Sequence of the target, the actinomycete cell division protein SepF: MGDTDRVVKTLHPQNYQDVYYVGDYYRQGNAVLMDLSGVPGSEATQLVDFAAGLVVARGGEMQRVAPRVFLLSHPEQQS

Sequence of the starting binder, a nanobody (VHH): EVQLVESGGGLVQPGGSLTLSCAASGFTFDIYLMAWYRQAPGKKRELVAGILTSGLTFYADSVKGRFTISRDNAKNSVYLQMNSLRAEDTAVYYCAATDRTRIRAGGFSYWGQGTLVTVSS

This is the structural model for those sequences.
């Protein structure tokens, strides 16, 4: 819809407060590759939980593609 | 073997309150995202509320401020406190669980049988 390019945005959150720009990119219609490799374990868990809630609330998908890397995607209703 | 068993449904008056319970077994409860969904006759199943392993909660707009989800990891249980009930809350309520690292658009991995909530005078 409109100006939405469905691209994969690779993001490297460093702490839980970075959750806001992860959410912002995802809400714009982007798929998000969330790389948590530099994040302490407890904050990484919080980021995964935020991403899971965000995806569920918007009907999207999330999958772990590497131990600390997650792909957040949108539902595609295409034929 | 995963099992989710809902209880606490029933008939309640508008403006009333009801607490639903979901007992879970057969998986490591504390790593799963737990949620309540509901389905009214003739409508598609919809998210009501969810709760993450961290305790973070989220709600559908239609129930925000009226419903509260909680979990008790020691009892492997999830609860839905429903207040200020309305006729449009009438539905079968389902407990659901999924691995928080793998969320699919087709829904959650495990579902209960459902418990009926009827809001009627």
């Amino acid at each position: 819809m409109g100006d939405t390019d469905r691209v994969v945005k690779t993001l490297h959150p460093q702490n839980y407060q970075d959750v806001y720009y992860v959410g912002d990119y995802y809400r714009q219609g982007n798929a998000v590759l969330m790389d948590l490799s530099g994040v302490p374990g407890s904050e990484a868990t919080q980021l995964v939980d935020f991403a899971a809630g965000l995806v569920v609330a918007r009907g999207g998908e999330m999958q772990r593609v590497a131990p600390r890397v997650f792909l957040l995607s949108h539902p595609e209703q295409q034929s | 073997e995963v099992q989710l068993v809902e209880s606490g449904g029933g008939l309640v008056q508008p403006g009333g309150s009801l607490t639903l319970s979901c007992a879970a077994s057969g998986f490591t409860f504390d790593i799963y995202l737990m949620a309540w969904y509901r389905q009214a006759p003739g409508k598609k199943r919809e998210l009501v509320a969810g709760i993450l392993t961290s305790g973070l909660t989220f709600y559908a707009d239609s129930v925000k401020g009226r419903f509260t989800i909680s979990r008790d990891n020691a009892k492997n249980s999830v609860y839905l406190q429903m207040n200020s009930l309305r006729a449009e809350d009438t539905a079968v309520y389902y407990c659901a669980a999924t691995d928080r690292t793998r969320i699919r658009a087709g829904g959650f991995s495990y579902w209960g049988q459902g418990t009926l909530v009827t809001v009627s005078s």

The site on the target comprised a helical face (T45, V48, D49, F50, A52, G53, V55, V56, A57), a loop (G59, G60) and neighbouring strands (E61, M62, Q63, R64, F70). Numbering is sequential along each chain and follows no antibody scheme. All structures and effects on binding were computed, and none was measured in a laboratory.

Each design added mutations to the best binder so far, termed the incumbent, and was compared with it. The first incumbent was the starting nanobody, which could not be placed reliably on the target.

## Design 1

I31D+S54N+I103V altered one residue in each binding loop (CDR1, CDR2 and CDR3, respectively), none with assignable contacts. Applied to the incumbent, the mutations were predicted to disfavor binding and were dropped. The placement remained uncertain, so no contact explained the decline.

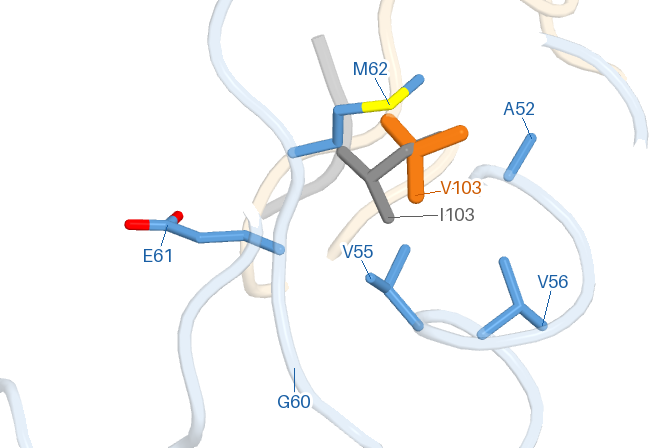
Binder mutation I103V near target A52, V55, V56 and M62, with the old side chain in gray, the new one in orange and target residues in blue. Only one of the repeated predictions is pictured each time, with dashes for its possible hydrogen bonds; the discussion ignores those that don't recur across predictions.

## Design 2

R102M+R104L+A105T removed two positive charges from CDR3 and enlarged an alanine, again at positions without defined partners. Following these mutations, the target was expected to be bound less well. The more hydrophobic loop yielded no reliable complex to interpret, and the starting sequence was kept.

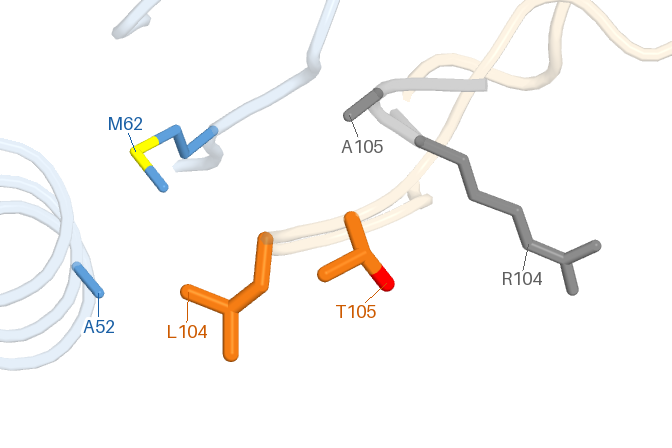
A105T and R104L with target A52 and M62, the old binder superposed on the new pose.

## Design 3

I103E put an acid in place of a CDR3 isoleucine whose contacts were unknown. It left the nanobody a weaker predicted binder and was discarded. This single change suggested that position 103 preferred a nonpolar side chain to a negative charge, although no trustworthy structure showed why.

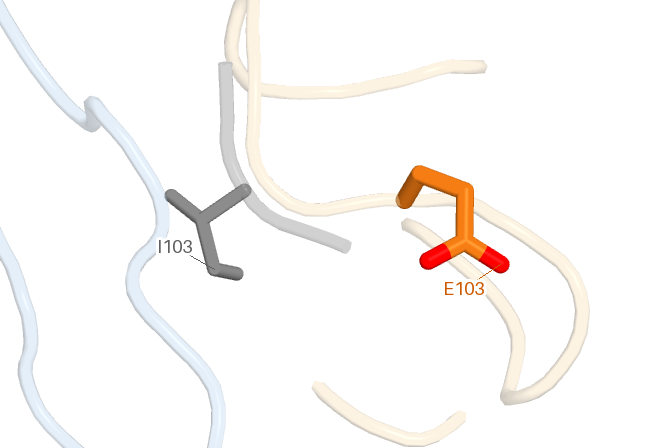
I103E, the old binder superposed on the new pose, with no target residue near enough to draw.

## Design 4

L52K+S54H+R104D changed two CDR2 residues and reversed a charge in CDR3, none with established contacts. The prediction was a probable impairment, and the incumbent stood. The binding mode was still unresolved, leaving the cause open.

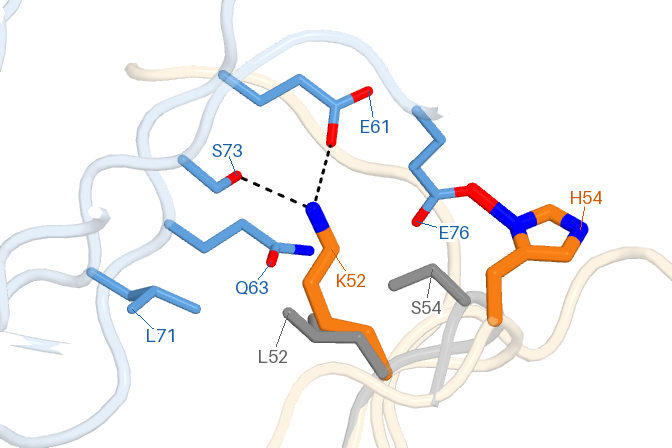
L52K and S54H with target E61, Q63, L71, S73 and E76, the old binder superposed on the new pose.

## Design 5

R102E+I103V+G107N reversed a charge, shortened a side chain and replaced a glycine, all in a CDR3 with no defined contacts. Together they were predicted to favor binding, and this design became the incumbent.

The nanobody now adopted a defined position. Its V103 rested on target A52 and V55 and formed a main-chain hydrogen bond with target M62. Binder E102 lay against target Q63 and hydrogen-bonded to the backbone of R64, while binder N107 had no persistent partner. Removing a positive charge near target R64 may have helped the loop align with the strand. I103V had also appeared in design 1, so valine did not guarantee this arrangement.

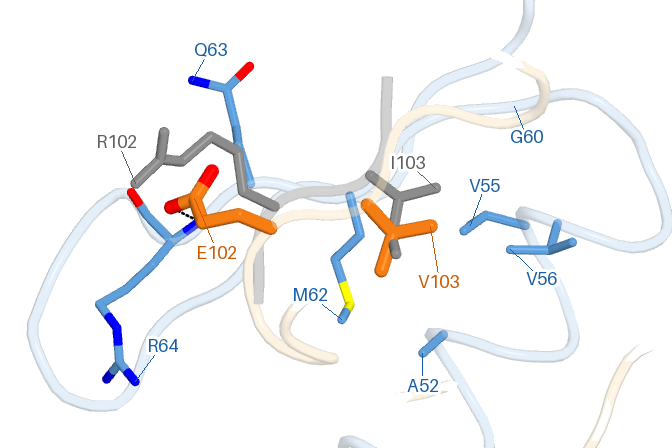
I103V and R102E with target A52, V55, M62, Q63 and R64.

## Design 6

F58Y+R100K+F108Y made three conservative exchanges. In CDR2, F58 had covered target G53, V56 and A57. In CDR3, R100 had lain along target V48 and D49, forming a salt bridge with the latter, and F108 had touched target V56.

With these mutations the target was predicted to be bound far less well, and they were rejected. The defined binding mode disappeared. The added hydroxyls may have been poorly suited to the nonpolar patch around target V56, but their effect could not be separated from that of lysine.

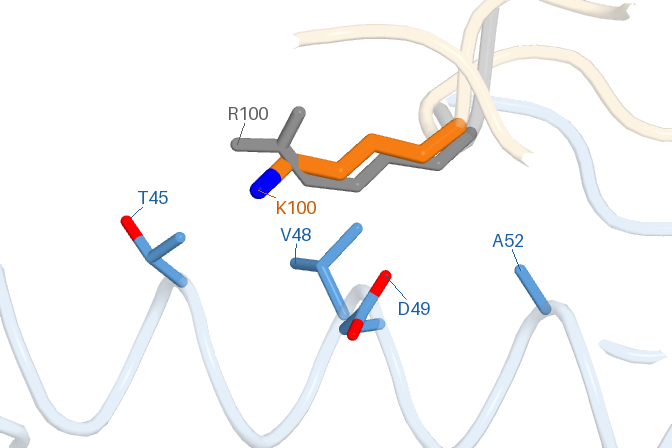
R100K with target T45, V48, D49 and A52.

## Design 7

R100P removed the CDR3 arginine that contacted target V48 and paired with target D49. It made the nanobody a stronger predicted binder and was carried forward.

P100 only grazed target V48, D49, A52 and M62. Elsewhere, binder T53 gained a backbone hydrogen bond to target D49, and binder T101 lost contact with target R64 and F70. The salt bridge from position 100 was evidently dispensable. Proline may have stiffened CDR3 in a useful shape or left CDR2 more room to approach the acid.

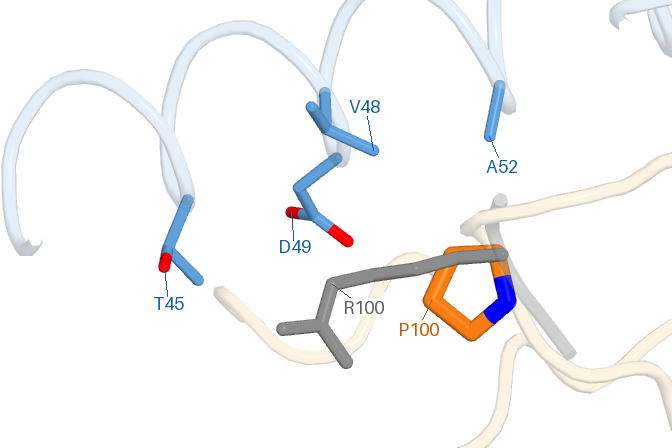
R100P with target T45, V48, D49 and A52.

## Design 8

F58Y+P100M+V103L enlarged three binder residues: F58, over target G53, V56 and A57; the lightly engaged P100; and V103, on target A52 and V55. The computed result was a probable large impairment, so the incumbent was retained.

No reliable placement survived. F58Y was shared with design 6, which cast suspicion on the hydroxyl, although leucine might also have crowded the helix.

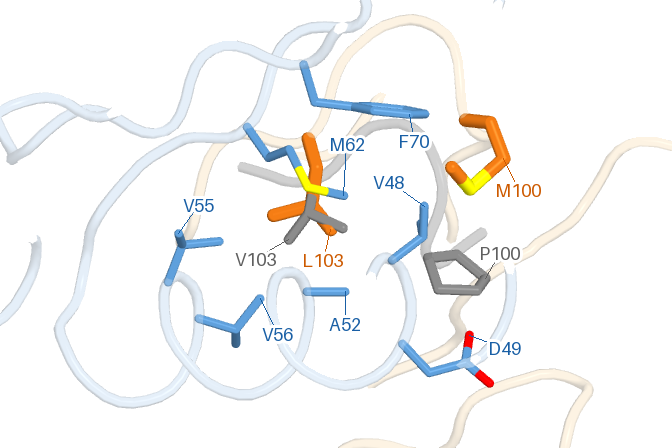
V103L and P100M with target V48, D49, A52, V55, V56 and M62.

## Design 9

I31D+G106H+S109D changed one CDR1 and two CDR3 residues, none in sustained contact with the target. Applied to the incumbent, they favored predicted binding and were all kept.

The new residues made no lasting contacts either, so the interface did not explain the gain. An indirect effect on loop shape or overall charge was possible.

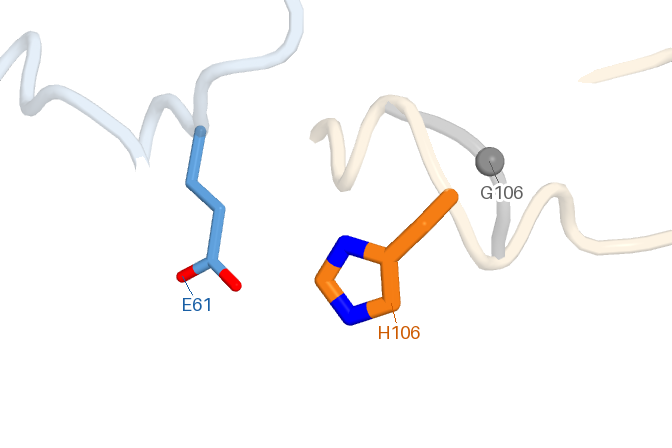
G106H with target E61.

## Design 10

T53H+P100M+E102Y replaced a CDR2 threonine hydrogen-bonded to target D49, the proline that skimmed the helix, and a glutamate lying against target Q63. Afterwards, the target was expected to be bound about as well as before, and the incumbent stayed.

Binder M100 settled on target V48 and A52, and Y102 hydrogen-bonded to target E61 while still touching Q63. Binder L56 reached target D49, and binder T101 gained packing and a main-chain hydrogen bond with target R64. However, binder H53 only brushed target T45 and D49, binder L33 and V103 both left target A52, and V103 also left target V55. Gains and losses appeared to cancel.

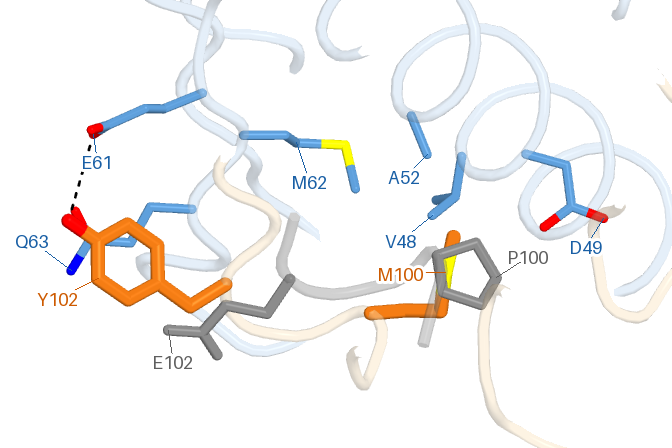
P100M and E102Y with target V48, D49, A52, E61, M62 and Q63.

## Design 11

T53R+S54N+T57A+D99E replaced two CDR2 residues, T53 and S54, that hydrogen-bonded to target D49, along with T57 (CDR2) and D99 (CDR3), which had no regular partners. The set left the nanobody a stronger predicted binder and became the incumbent.

Binder R53 formed a salt bridge with target D49, whereas the other three new residues made no consistent contact. A charge pair plausibly served this acid better than the neutral hydrogen bonds had, though T53R was not tested alone.

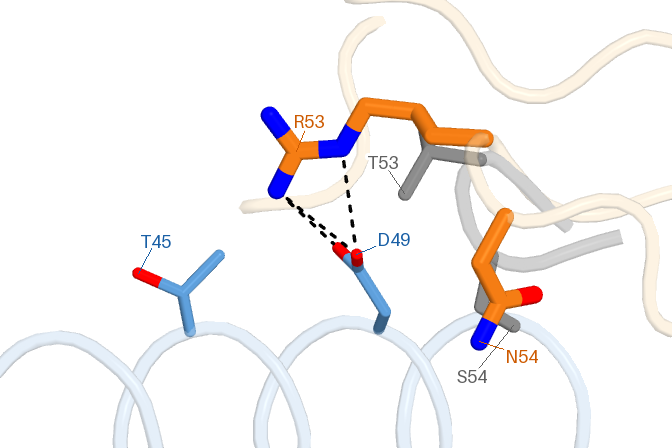
T53R and S54N with target T45 and D49.

## Design 12

A105Q lengthened a CDR3 alanine that nestled against target V56 and G59 and shared a main-chain hydrogen bond with target G60. Modelling indicated a probable impairment, and alanine was retained.

Q105 kept only the contact with target G59, and binder T101 lost a contact with target V48. A methyl group probably let the two backbones approach closely at this glycine loop, whereas the longer, polar glutamine displaced them.

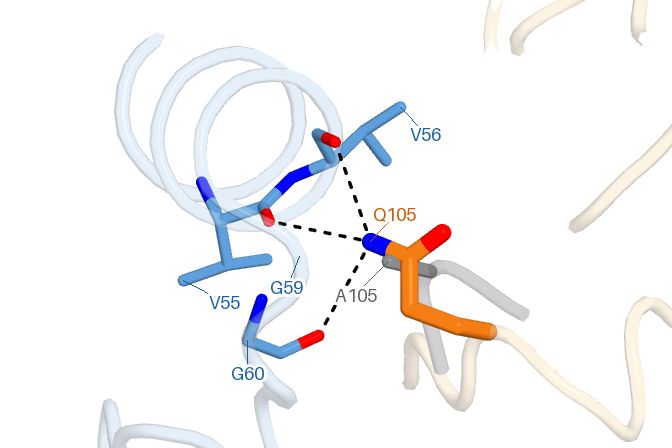
A105Q with target V55, V56, G59 and G60.

## Design 13

N54S+T101D+E102R+V103I restored three starting residues and added an acid to CDR3. In the incumbent, N54 had no stable partner, T101 touched target V48 and F70, E102 leaned on target R64, and V103 sat on target A52 and V55. The combination was predicted to disfavor binding and was not adopted.

Binder D101 traded the nonpolar contacts for a salt bridge with target R64, while S54 and R102 scarcely reached target D49 and M62, respectively. Binder I103 kept the main-chain bond and extended its packing to target V56 and M62. These additions apparently did not offset the packing lost at positions 101 and 102, or possible repulsion between binder R102 and target R64.

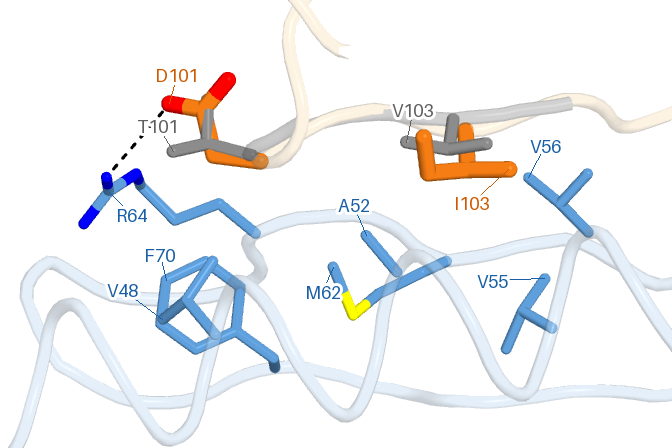
V103I and T101D with target V48, A52, V55, M62, R64 and F70.

## Design 14

L52D+T101S+R104S+A105E altered four contacting binder residues: L52 of CDR2 on target D49, T101 on target V48 and F70, R104 on target E61, and A105 at target V56, G59 and G60. Following these mutations, the target was predicted to be bound much more weakly, and the incumbent remained.

Binder D52 put a negative charge beside target D49. S101 and E105 made only glancing contacts, and the hydrogen bond to target G60 was lost. S104 still touched target E61, binder R53 gained packing on target D49, and V103 shifted from target V55 to V56. Charge repulsion and a looser CDR3 were both likely contributors.

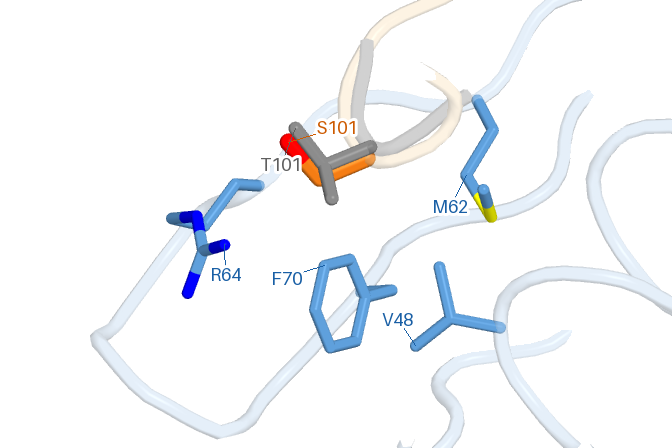
T101S with target V48, M62, R64 and F70.

## Design 15

L33F+E102D+F108N enlarged the CDR1 leucine on target A52, shortened the glutamate on target R64, and exchanged the ring on target V56 for an amide. This left a far weaker predicted binder, which was set aside.

The complex could no longer be modelled with confidence. Crowding at target A52 or loss of nonpolar cover over V56 could have been responsible.

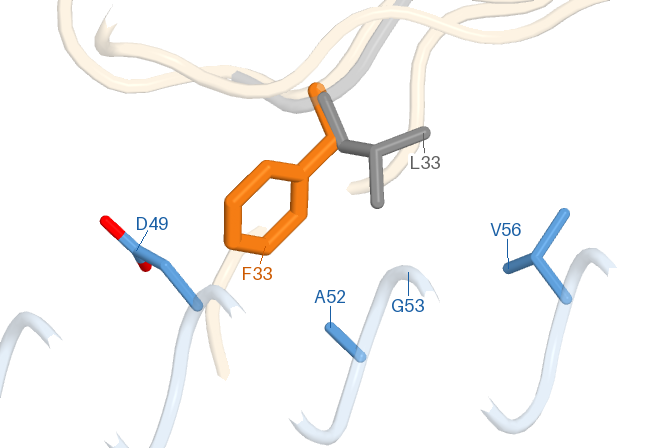
L33F with target D49, A52, G53 and V56, the variant superposed on the earlier design's pose.

## Design 16

R53Y+F58L+P100I replaced the arginine paired with target D49, the ring over target G53, V56 and A57, and the proline near target V48 and A52. The prediction pointed to a severe impairment, and none was kept.

The nanobody lacked a dependable orientation. Tyrosine could not reproduce the charge pair, and leucine may have matched the flat surface at target G53 less well than a ring, but the individual effects were unresolved.

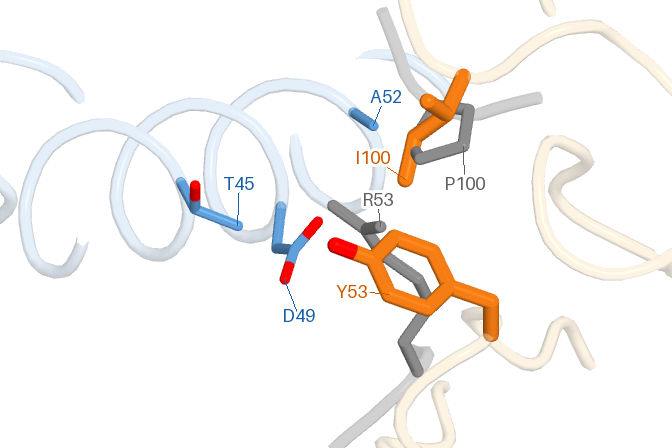
P100I and R53Y with target T45, D49 and A52.

## Design 17

T101N+E102M+V103W rewrote consecutive CDR3 residues that had touched target V48 and F70, R64, and A52 and V55, respectively. Applied to the incumbent, they were predicted to disfavor binding strongly and were discarded.

No new contacts could be assigned. Tryptophan was plausibly too large for the space valine occupied between helix and strand, and asparagine lacked threonine's methyl group for nonpolar packing.

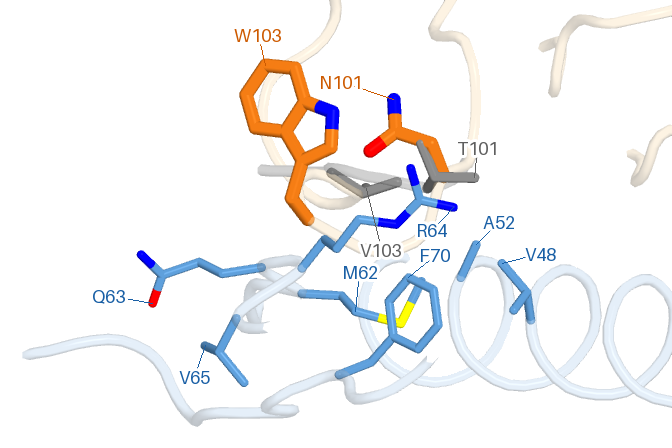
V103W and T101N with target V48, A52, M62, R64 and F70, the variant superposed on the earlier design's pose.

## Design 18

P100Y+E102S+V103K+A105Y changed the proline beside the helix, the glutamate on target R64, and both CDR3 residues whose backbones bonded to target M62 and G60. After these mutations the target was expected to be bound far less well, and the incumbent was unchanged.

The placement again became uncertain. A charge facing target A52 and V55, with bulky rings at two compact positions, may have prevented CDR3 from seating.

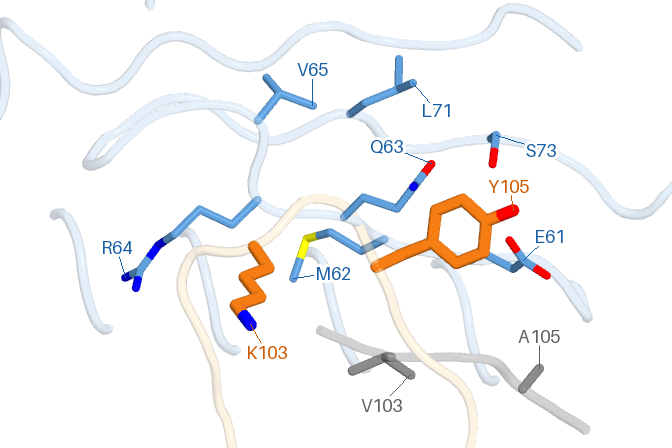
A105Y and V103K with target E61, M62, Q63 and R64, the variant superposed on the earlier design's pose.

## Final design and preferences of the site

The best binder overall was design 11, carrying I31D+T53R+S54N+T57A+D99E+R100P+R102E+I103V+G106H+G107N+S109D. It was predicted to bind far better than the starting nanobody, with moderate confidence in the modelled interface.

Final sequence: EVQLVESGGGLVQPGGSLTLSCAASGFTFDDYLMAWYRQAPGKKRELVAGILRNGLAFYADSVKGRFTISRDNAKNSVYLQMNSLRAEDTAVYYCAATEPTEVRAHNFDYWGQGTLVTVSS

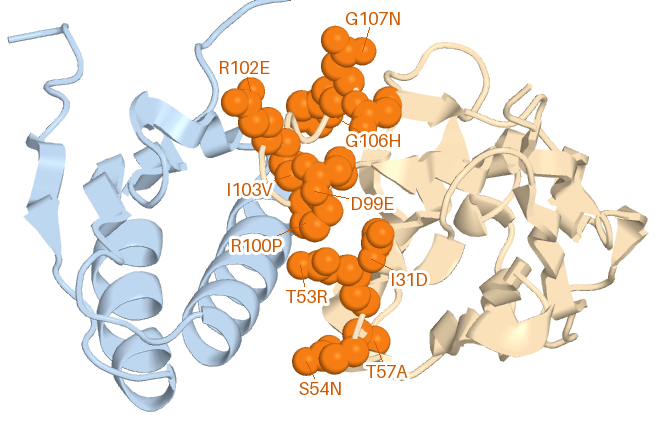
The whole final complex, with the target in pale blue, the binder in pale orange and side chains that differ from the start as orange spheres.

The predictions favored a CDR3 lying close enough for the backbones of binder V103 and A105 to hydrogen-bond with target M62 and G60. Compact side chains suited this stretch: threonine at 101 against target V48 and F70, valine at 103 against target A52 and V55, and alanine at 105 beside target G59. Between them, binder E102 and R104 rested on the oppositely charged target R64 and E61. Single mutations supported proline over arginine at 100 and alanine over glutamine at 105, while most other preferences were inferred from combinations.

Along the helix, the predictions favored nonpolar cover, with binder L33 on target A52, binder F58 over target G53, V56 and A57, and binder F108 and framework L47 also on V56. Target D49 was best served by binder R53, with L52 packed alongside.

Designs were predicted to fare worse when they included an acid at binder position 52, a bulky or charged residue at 103 or 105, or any tested replacement of F58 or F108, even tyrosine. A salt bridge did not by itself ensure better predicted binding, and preserving the close fit of CDR3 appeared to matter more.